The target was immunity protein 8 from Bacillales.

Target sequence: MIKILSLIRDYEDWGEGEDDFVVQYELQIGLENSADYSNFSFDVISPKRLERSICDKDIEIGYGLMIMTDFNTKLVEHTVERLVRMSFGKDYDETVCQLSRYFRRRMDRDD

Starting minibinder sequence: MDARAVLVDHMRRGWGLTEAEIEALDIEIYEARVDAEGHAVIAFRVRDKNEPEWRPQRIRVPIPQ

Predicted complex (target, then binder):
């Protein structure tokens, strides 16, 4: 069974208003009864901050972004839990592949 | 600047933690400064008192009035 081993905030940057933020998360997923795990990252970003970061004419694909108008830690956690459940594949590798559609896969060179 | 007060305020308002949930944490601040824009930059580690693993984190937040 796939489970969330950790979901932590690595870094937060807040502007003058509560509508101006980016919060970087690290997500670790593992298989029950296994030492195997996979690391992912994503950014929770407000629309105001997103607009400023892409500026005039650039396109943002939205890979690894969770866009949220009012930051809510519990909503982030519940959303990650839902996406993990929705991504259950026929095996661990397929599940990791599905999760890579939403979260940036991190390779574990430095564990 | 009272770095712990700033951090605790952020945990309450930004993280949505109750006073009881914050009381359940161990918090150690490594560094706290005010940057050129007047924001608090705080590097710290945190853990639930029930757990041995510390998690390092960094925040940059405006200083509460």
């Amino acid at each position: 069974m796939i489970k969330i081993l950790s979901l932590i905030r690595d870094y937060e940057d807040w502007g003058e208003g509560e509508d101006d933020f980016v919060v970087q998360y690290e997500l670790q997923i593992g298989l029950e009864n296994s030492a195997d795990y996979s690391n992912f990252s994503f950014d929770v970003i407000s629309p105001k901050r997103l607009e400023r970061s892409i500026c005039d004419k650039d396109i943002e694909i939205g890979y690894g972004l969770m866009i949220m108008t009012d930051f809510n830690t519990k909503l982030v956690e519940h959303t990650v839990e839902r996406l993990v459940r929705m991504s259950f594949g026929k095996d661990y590798d397929e599940t990791v592949c599905q999760l890579s559609r939403y979260f940036r896969r991190r390779m574990d060179r430095d564990d | 600047m009272d770095a712990r007060a700033v951090l605790v305020d952020h945990m309450r308002r930004g993280w949505g933690l109750t006073e009881a949930e914050i009381e359940a944490l161990d918090i150690e601040i490594y560094e706290a400064r005010v940057d050129a824009e007047g924001h608090a930059v705080i590097a710290f580690r945190v853990r639930d008192k029930n757990e041995p693993e510390w998690r390092p984190q960094r925040i940059r937040v405006p200083i509460p009035q």

Every structure and outcome described here was computed, and none rests on a binding measurement.

## Variant 1: Q57A

Q57A left predicted affinity about level with the starting design, which remained the incumbent, or best design so far. Gln57, in the binder's third strand, had lain against target Arg9 and hydrogen-bonded to its backbone. Alanine only grazed target Arg9 and Asp10, suggesting that the glutamine's contacts contributed little.

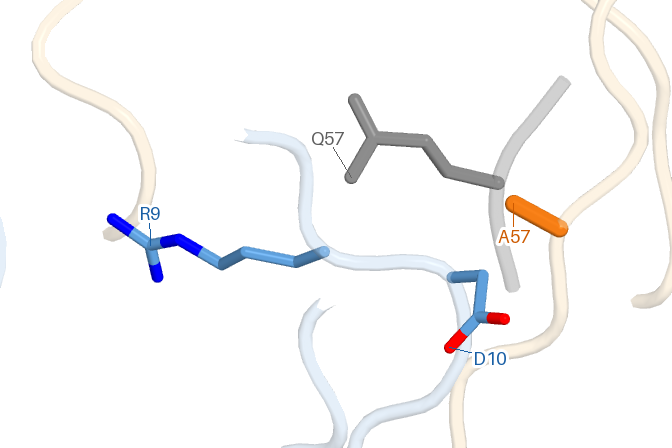
Q57A beside target Arg9 and Asp10, with the old side chain in gray, the new one in orange and target residues in blue. Each close-up shows one of several predicted models, with close polar atoms joined by dashes; the text follows the consensus of the predictions, so the two can differ.

## Variant 2: H39T

With H39T, the design was much less likely to bind, by the model. His39, in the binder's second strand, had hydrogen-bonded to target Glu16 and the backbone of target Trp14. The variant could not be placed reliably on the target. Threonine may have been too short to reach these partners.

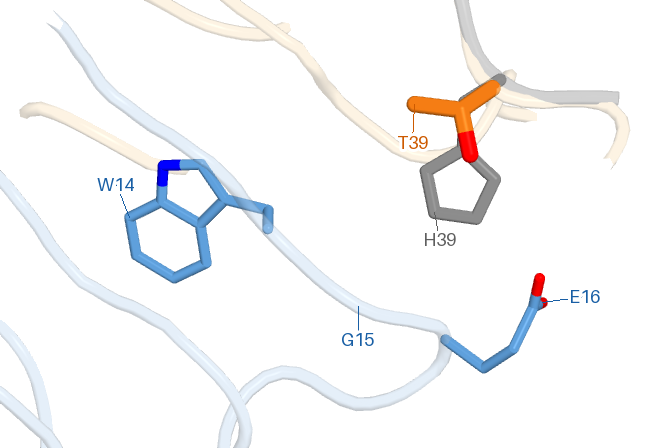
H39T laid onto the earlier design's pose, with target Trp14, Gly15 and Glu16.

## Variant 3: Q57M+R60Q

The double mutation Q57M+R60Q was predicted to bind more weakly. Binder Arg60, also in the third strand, had made backbone hydrogen bonds with target Glu12 and Trp14 and a salt bridge with target Asp13. Glutamine removed that charge, while methionine removed the amide of binder Gln57. No dependable binding arrangement emerged, and the two effects could not be separated.

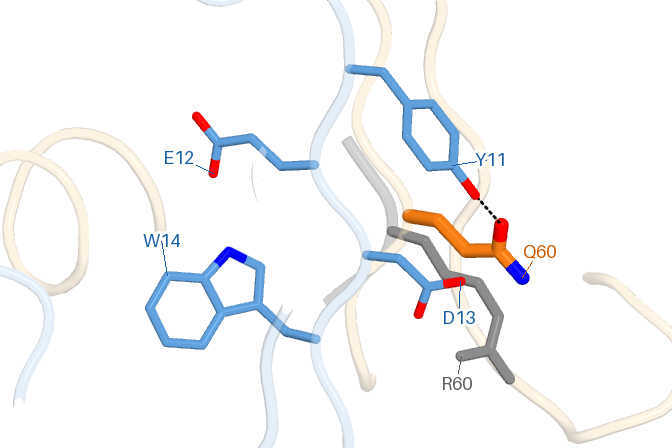
R60Q with target Tyr11, Glu12, Asp13 and Trp14.

## Variant 4: W15N

Predicted affinity was essentially unchanged by W15N, and the incumbent stayed. Trp15, in the binder's first helix, had rested against target Arg9 and donated a hydrogen bond to target Glu12. Asparagine merely brushed these residues and target Thr73, so the large indole ring appeared dispensable.

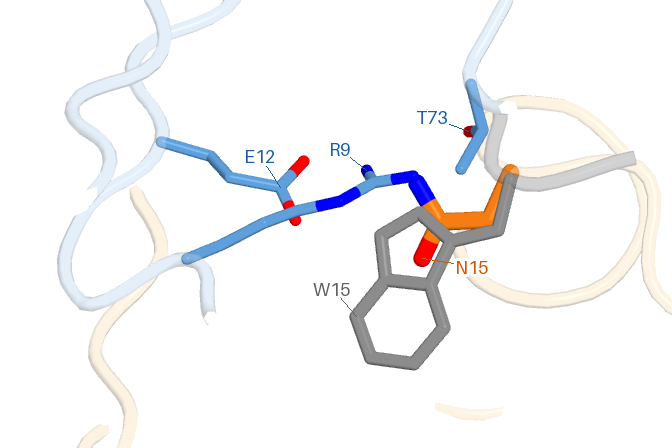
W15N near target Arg9, Glu12 and Thr73.

## Variant 5: H10Q

H10Q lowered predicted affinity. From the first helix, binder His10 had hydrogen-bonded to target Glu12 while lying against both that residue and target Trp14. With glutamine, the binder's position became uncertain. An amide can also form hydrogen bonds, so the missing feature may have been histidine's flat, rigid ring.

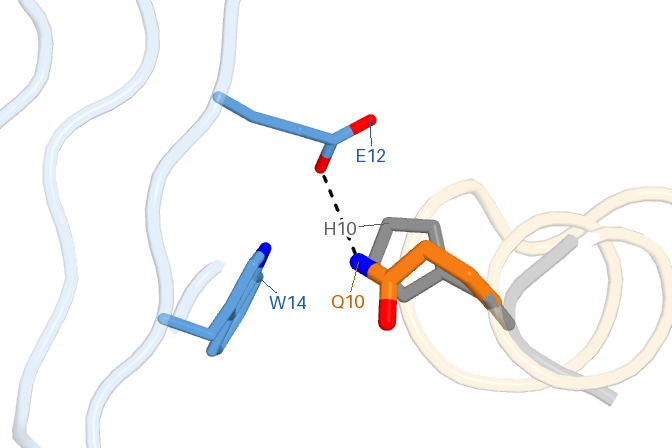
H10Q beside target Glu12 and Trp14.

## Variant 6: L17E

The L17E variant was predicted to bind more tightly and became the incumbent. Neither leucine nor glutamate at this binder loop position kept a steady contact with the target, although binder His10 gained a hydrogen bond to target Trp14. The effect may have been indirect, and the contacts did not reveal its cause.

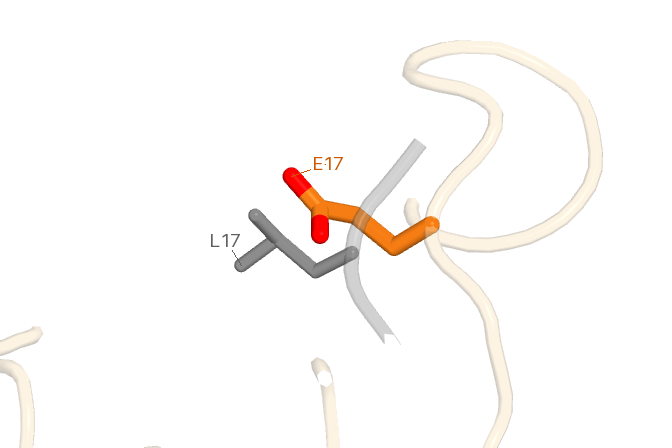
L17E, with no target residue close enough to be drawn.

## Variant 7: Q57F

Q57F, made on the new incumbent, was predicted to bind more weakly. Phenylalanine still lay against target Arg9 but could not hydrogen-bond to its backbone. Binder His39 regained its bond to the target Trp14 backbone, while binder His10 lost its bond to that residue and binder Arg13 lost a salt bridge with target Glu18. Since alanine had been tolerated, the ring's bulk was a likelier cause than the missing amide.

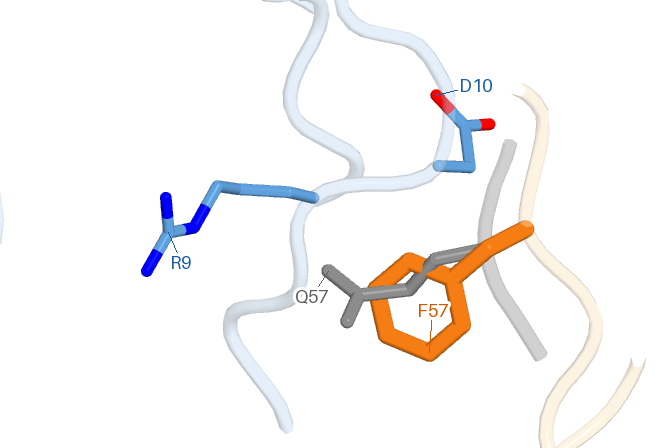
Q57F beside target Arg9 and Asp10.

## Variant 8: R60M

Predicted affinity was much lower with R60M. Methionine kept a long, flexible side chain but could not reproduce the salt bridge from binder Arg60 to target Asp13, and the model found no convincing placement for the binder. This single mutation suggested that positive charge mattered opposite the target's acidic strand.

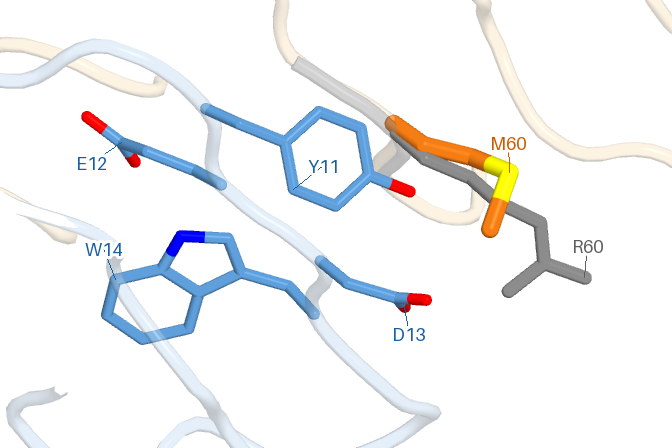
R60M with target Tyr11, Glu12, Asp13 and Trp14.

## Variant 9: H10Q

H10Q was tried again, now with L17E present, and made the design much less likely to bind, by the model. In this incumbent, binder His10 had hydrogen-bonded to both target Glu12 and Trp14 and leaned on the tryptophan. Glutamine again left the complex poorly defined, strengthening the inference that the imidazole ring suited this site.

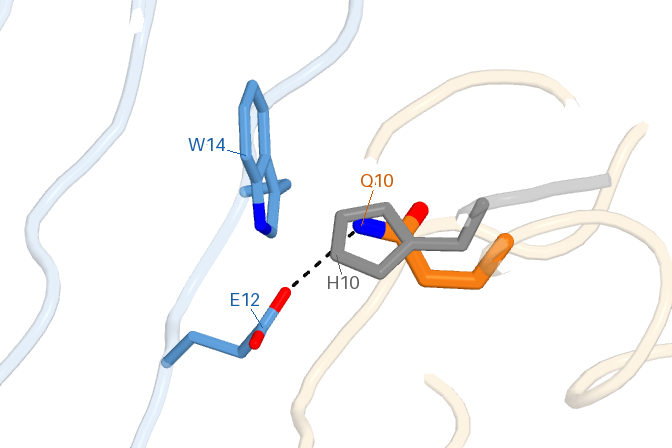
H10Q in the L17E background, with target Glu12 and Trp14.

## Variant 10: R58Y+R60D

Together, R58Y+R60D were predicted to bind far more weakly. Binder Arg58 had paired through its backbone with target Asp10 and Glu12, continuing the strand pairing made by binder Arg60. The variant had no trustworthy bound structure. Aspartate in place of Arg60 would have faced the like charge of target Asp13, a plausible source of repulsion, though this variant alone could not clear the tyrosine.

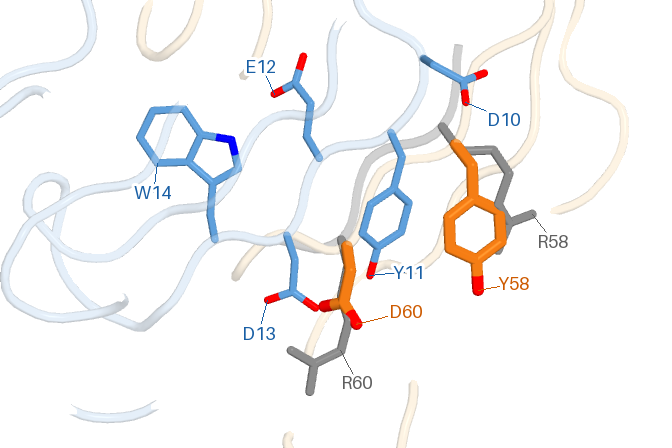
R58Y+R60D with the target stretch from Asp10 to Trp14.

## Variant 11: R58Y

R58Y by itself made no appreciable difference to predicted affinity and was not kept. Tyrosine preserved the backbone hydrogen bonds with target Asp10 and Glu12 and settled against target Tyr11. Main-chain pairing can survive a change of side chain, which probably explained the tolerance. The result also pointed to R60D as the main liability in the previous variant.

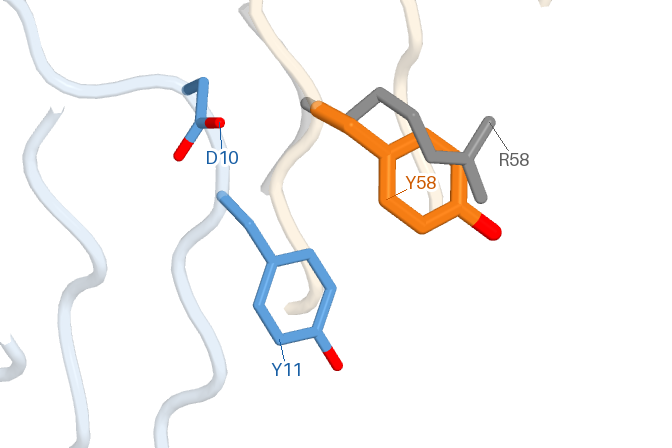
R58Y beside target Asp10 and Tyr11.

## Variant 12: W15L

The model rated W15L about as likely to bind as the incumbent, which was retained. Binder Trp15 had touched target Arg9, Glu12 and Phe71 and hydrogen-bonded to the glutamate, whereas leucine kept only the Phe71 contact. Binder Glu17 gained a salt bridge with target Arg9, and binder Arg13 lost its own with target Glu18. As with asparagine, the interface seemed able to accommodate a smaller residue.

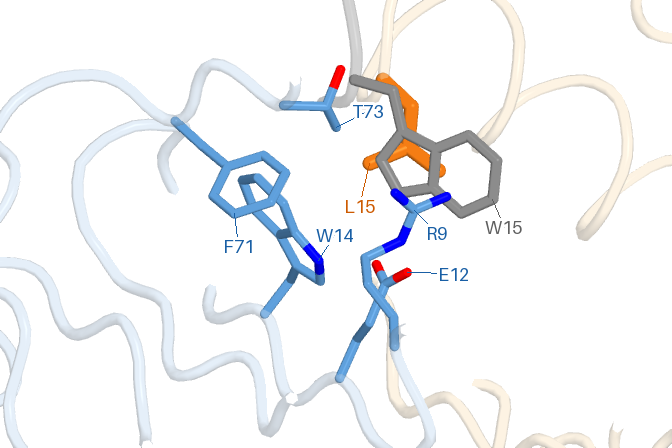
W15L among target Arg9, Glu12, Trp14, Phe71 and Thr73.

## Variant 13: H39Y+R55A

H39Y+R55A raised predicted affinity, and both mutations were carried forward. In the preceding incumbent, binder His39 had only skimmed target Trp14, Gly15 and Glu16. The longer tyrosine lay against Gly15, where the lack of a side chain lets a ring approach closely, and hydrogen-bonded to Glu16. In the binder's third strand, alanine gave up most of Arg55's contact with target Ile8, and Gln57 lost its bond to the target Arg9 backbone. Tyrosine's reach offered a plausible explanation, but neither mutation was tested alone.

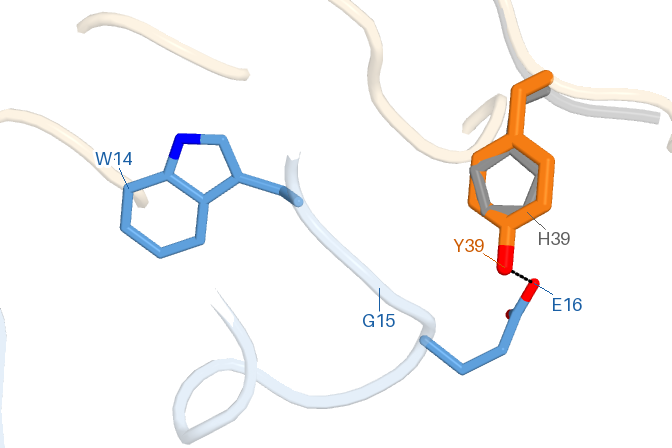
H39Y beside target Trp14, Gly15 and Glu16.

## Variant 14: G14R

Adding G14R gave a design predicted to bind more tightly, and it took over as incumbent. Gly14, in the binder's first helix, had scarcely reached target Trp14 and Phe71. Arginine extended against target Trp14 and Glu18, while binder His10 traded its hydrogen bond to the tryptophan for closer contact with target Glu12. A long, positive side chain plausibly suited an aromatic ring beside an acid, although no salt bridge was modelled.

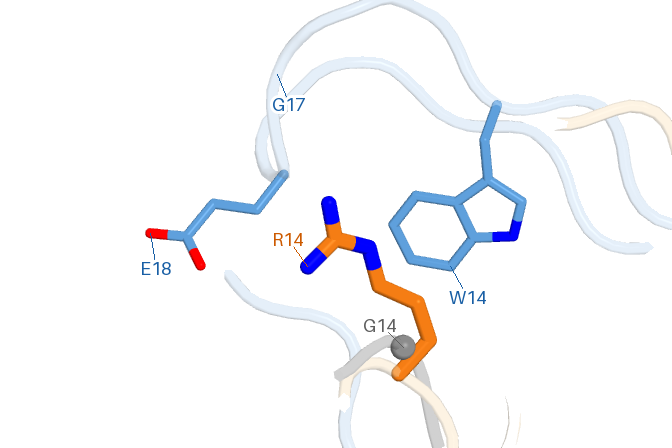
G14R with target Trp14, Gly17 and Glu18.

## Variant 15: R14Q

R14Q brought a large drop in predicted affinity. Glutamine still touched target Trp14 but lost the contact that binder Arg14 had made with target Glu18. Binder Arg13 recovered its salt bridge to that glutamate without rescuing the result. Touching the tryptophan was apparently not enough, and arginine's length, charge or both seemed to count.

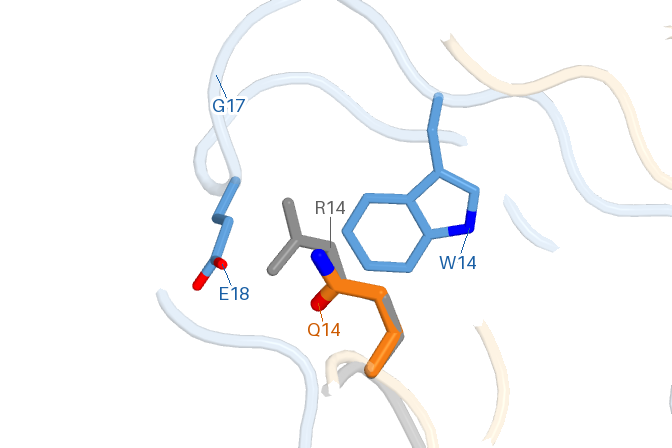
R14Q with target Trp14, Gly17 and Glu18.

## Variant 16: R14G+P62K

The combination R14G+P62K was much less likely to bind, by the model. Restoring glycine stripped away binder Arg14's contacts with target Trp14 and Glu18. Pro62, in the loop after the binder's third strand, had covered target Trp14, Gly15 and Glu16, whereas lysine touched only Glu16, forming a salt bridge. Reversing G14R probably accounted for some of the loss, and lysine's own effect was not isolated.

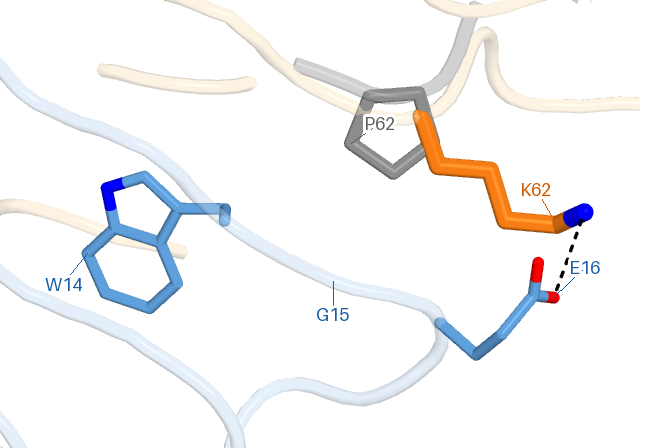
P62K beside target Trp14, Gly15 and Glu16.

## Variant 17: A55K

With A55K, predicted affinity held roughly steady, so alanine stayed. In the incumbent, binder Ala55 sat against target Ile8, and lysine did the same, while binder His10 lost some contact with target Glu12. The added charge found no partner, and the position appeared fairly indifferent to side-chain length.

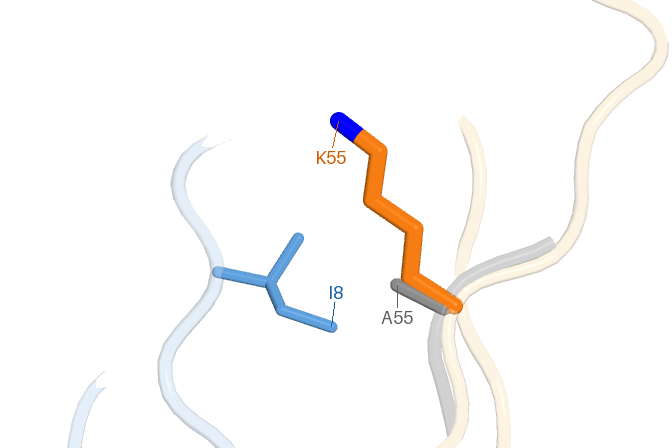
A55K beside target Ile8.

## Variant 18: R14E+I59T

Predicted affinity was far lower for R14E+I59T. Glutamate at binder position 14 still touched target Trp14 and Glu18, but brought like charges close together. In the third strand, threonine kept binder Ile59's contact with target Glu12 and added a hydrogen bond to it. Other polar contacts appeared, including a salt bridge from binder Glu21 to target Lys74. Charge repulsion may have outweighed these gains, although a cost from I59T could not be excluded.

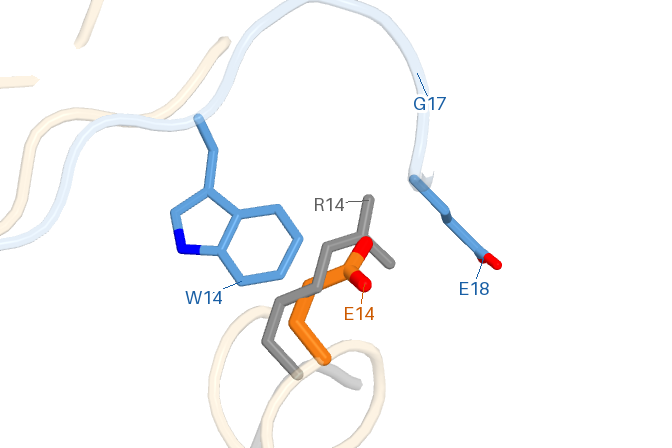
R14E with target Trp14, Gly17 and Glu18.

## Variant 19: R60I

R60I was predicted to bind more weakly than the incumbent. Isoleucine retained the backbone hydrogen bonds with target Glu12 and Trp14 and lay against target Tyr11 and Asp13. However, the salt bridge to Asp13 disappeared, and binder Tyr39 lost contact with target Gly15. Even with strand pairing intact, hydrophobic contact seemed a poor substitute for arginine's charge.

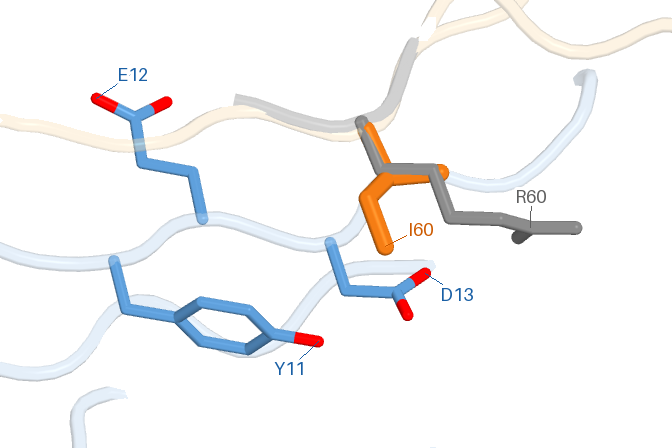
R60I beside target Tyr11, Glu12 and Asp13.

## The resulting design

The best design overall was variant 14, carrying G14R+L17E+H39Y+R55A. It was predicted to bind much more tightly than the starting design, with a confidently modelled interface.

Final sequence: MDARAVLVDHMRRRWGETEAEIEALDIEIYEARVDAEGYAVIAFRVRDKNEPEWAPQRIRVPIPQ

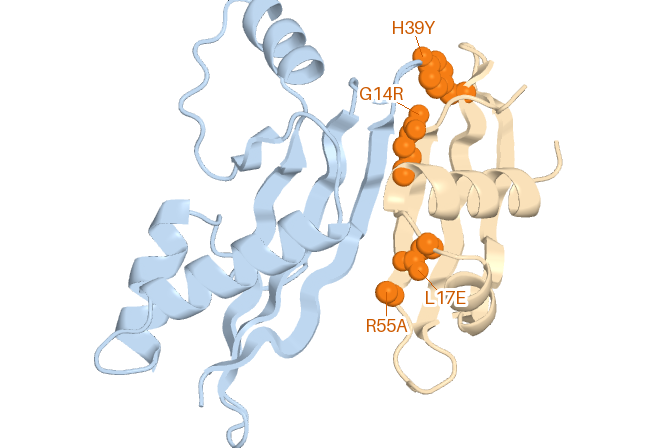
The whole final complex, with the target in pale blue, the binder in pale orange and side chains that differ from the start as orange spheres.

## What the target wanted

The predictions favored a binder strand paired with target Asp10, Glu12 and Trp14 through the backbone of binder positions 58 and 60. Position 58 accepted arginine or tyrosine, but position 60 called for arginine opposite target Asp13. Every variant that replaced it had lower predicted affinity.

Around target Trp14, the model preferred histidine at binder position 10, also bonded to target Glu12, and arginine at position 14, reaching target Glu18. Tyrosine at position 39, favored together with R55A, met target Gly15 and Glu16. Binder Ile59, Val61 and Pro62 completed the contact surface, though none was changed alone. Glutamate was favored over leucine at position 17 for reasons that remained unclear.

Binder positions 15 and 55 were permissive, and position 57 tolerated alanine. The predictions argued against phenylalanine at 57, threonine at 39, glutamine at 10 or 14 and, on evidence from double mutations, acidic residues at 14 or 60, where they would face the target's own negative charges.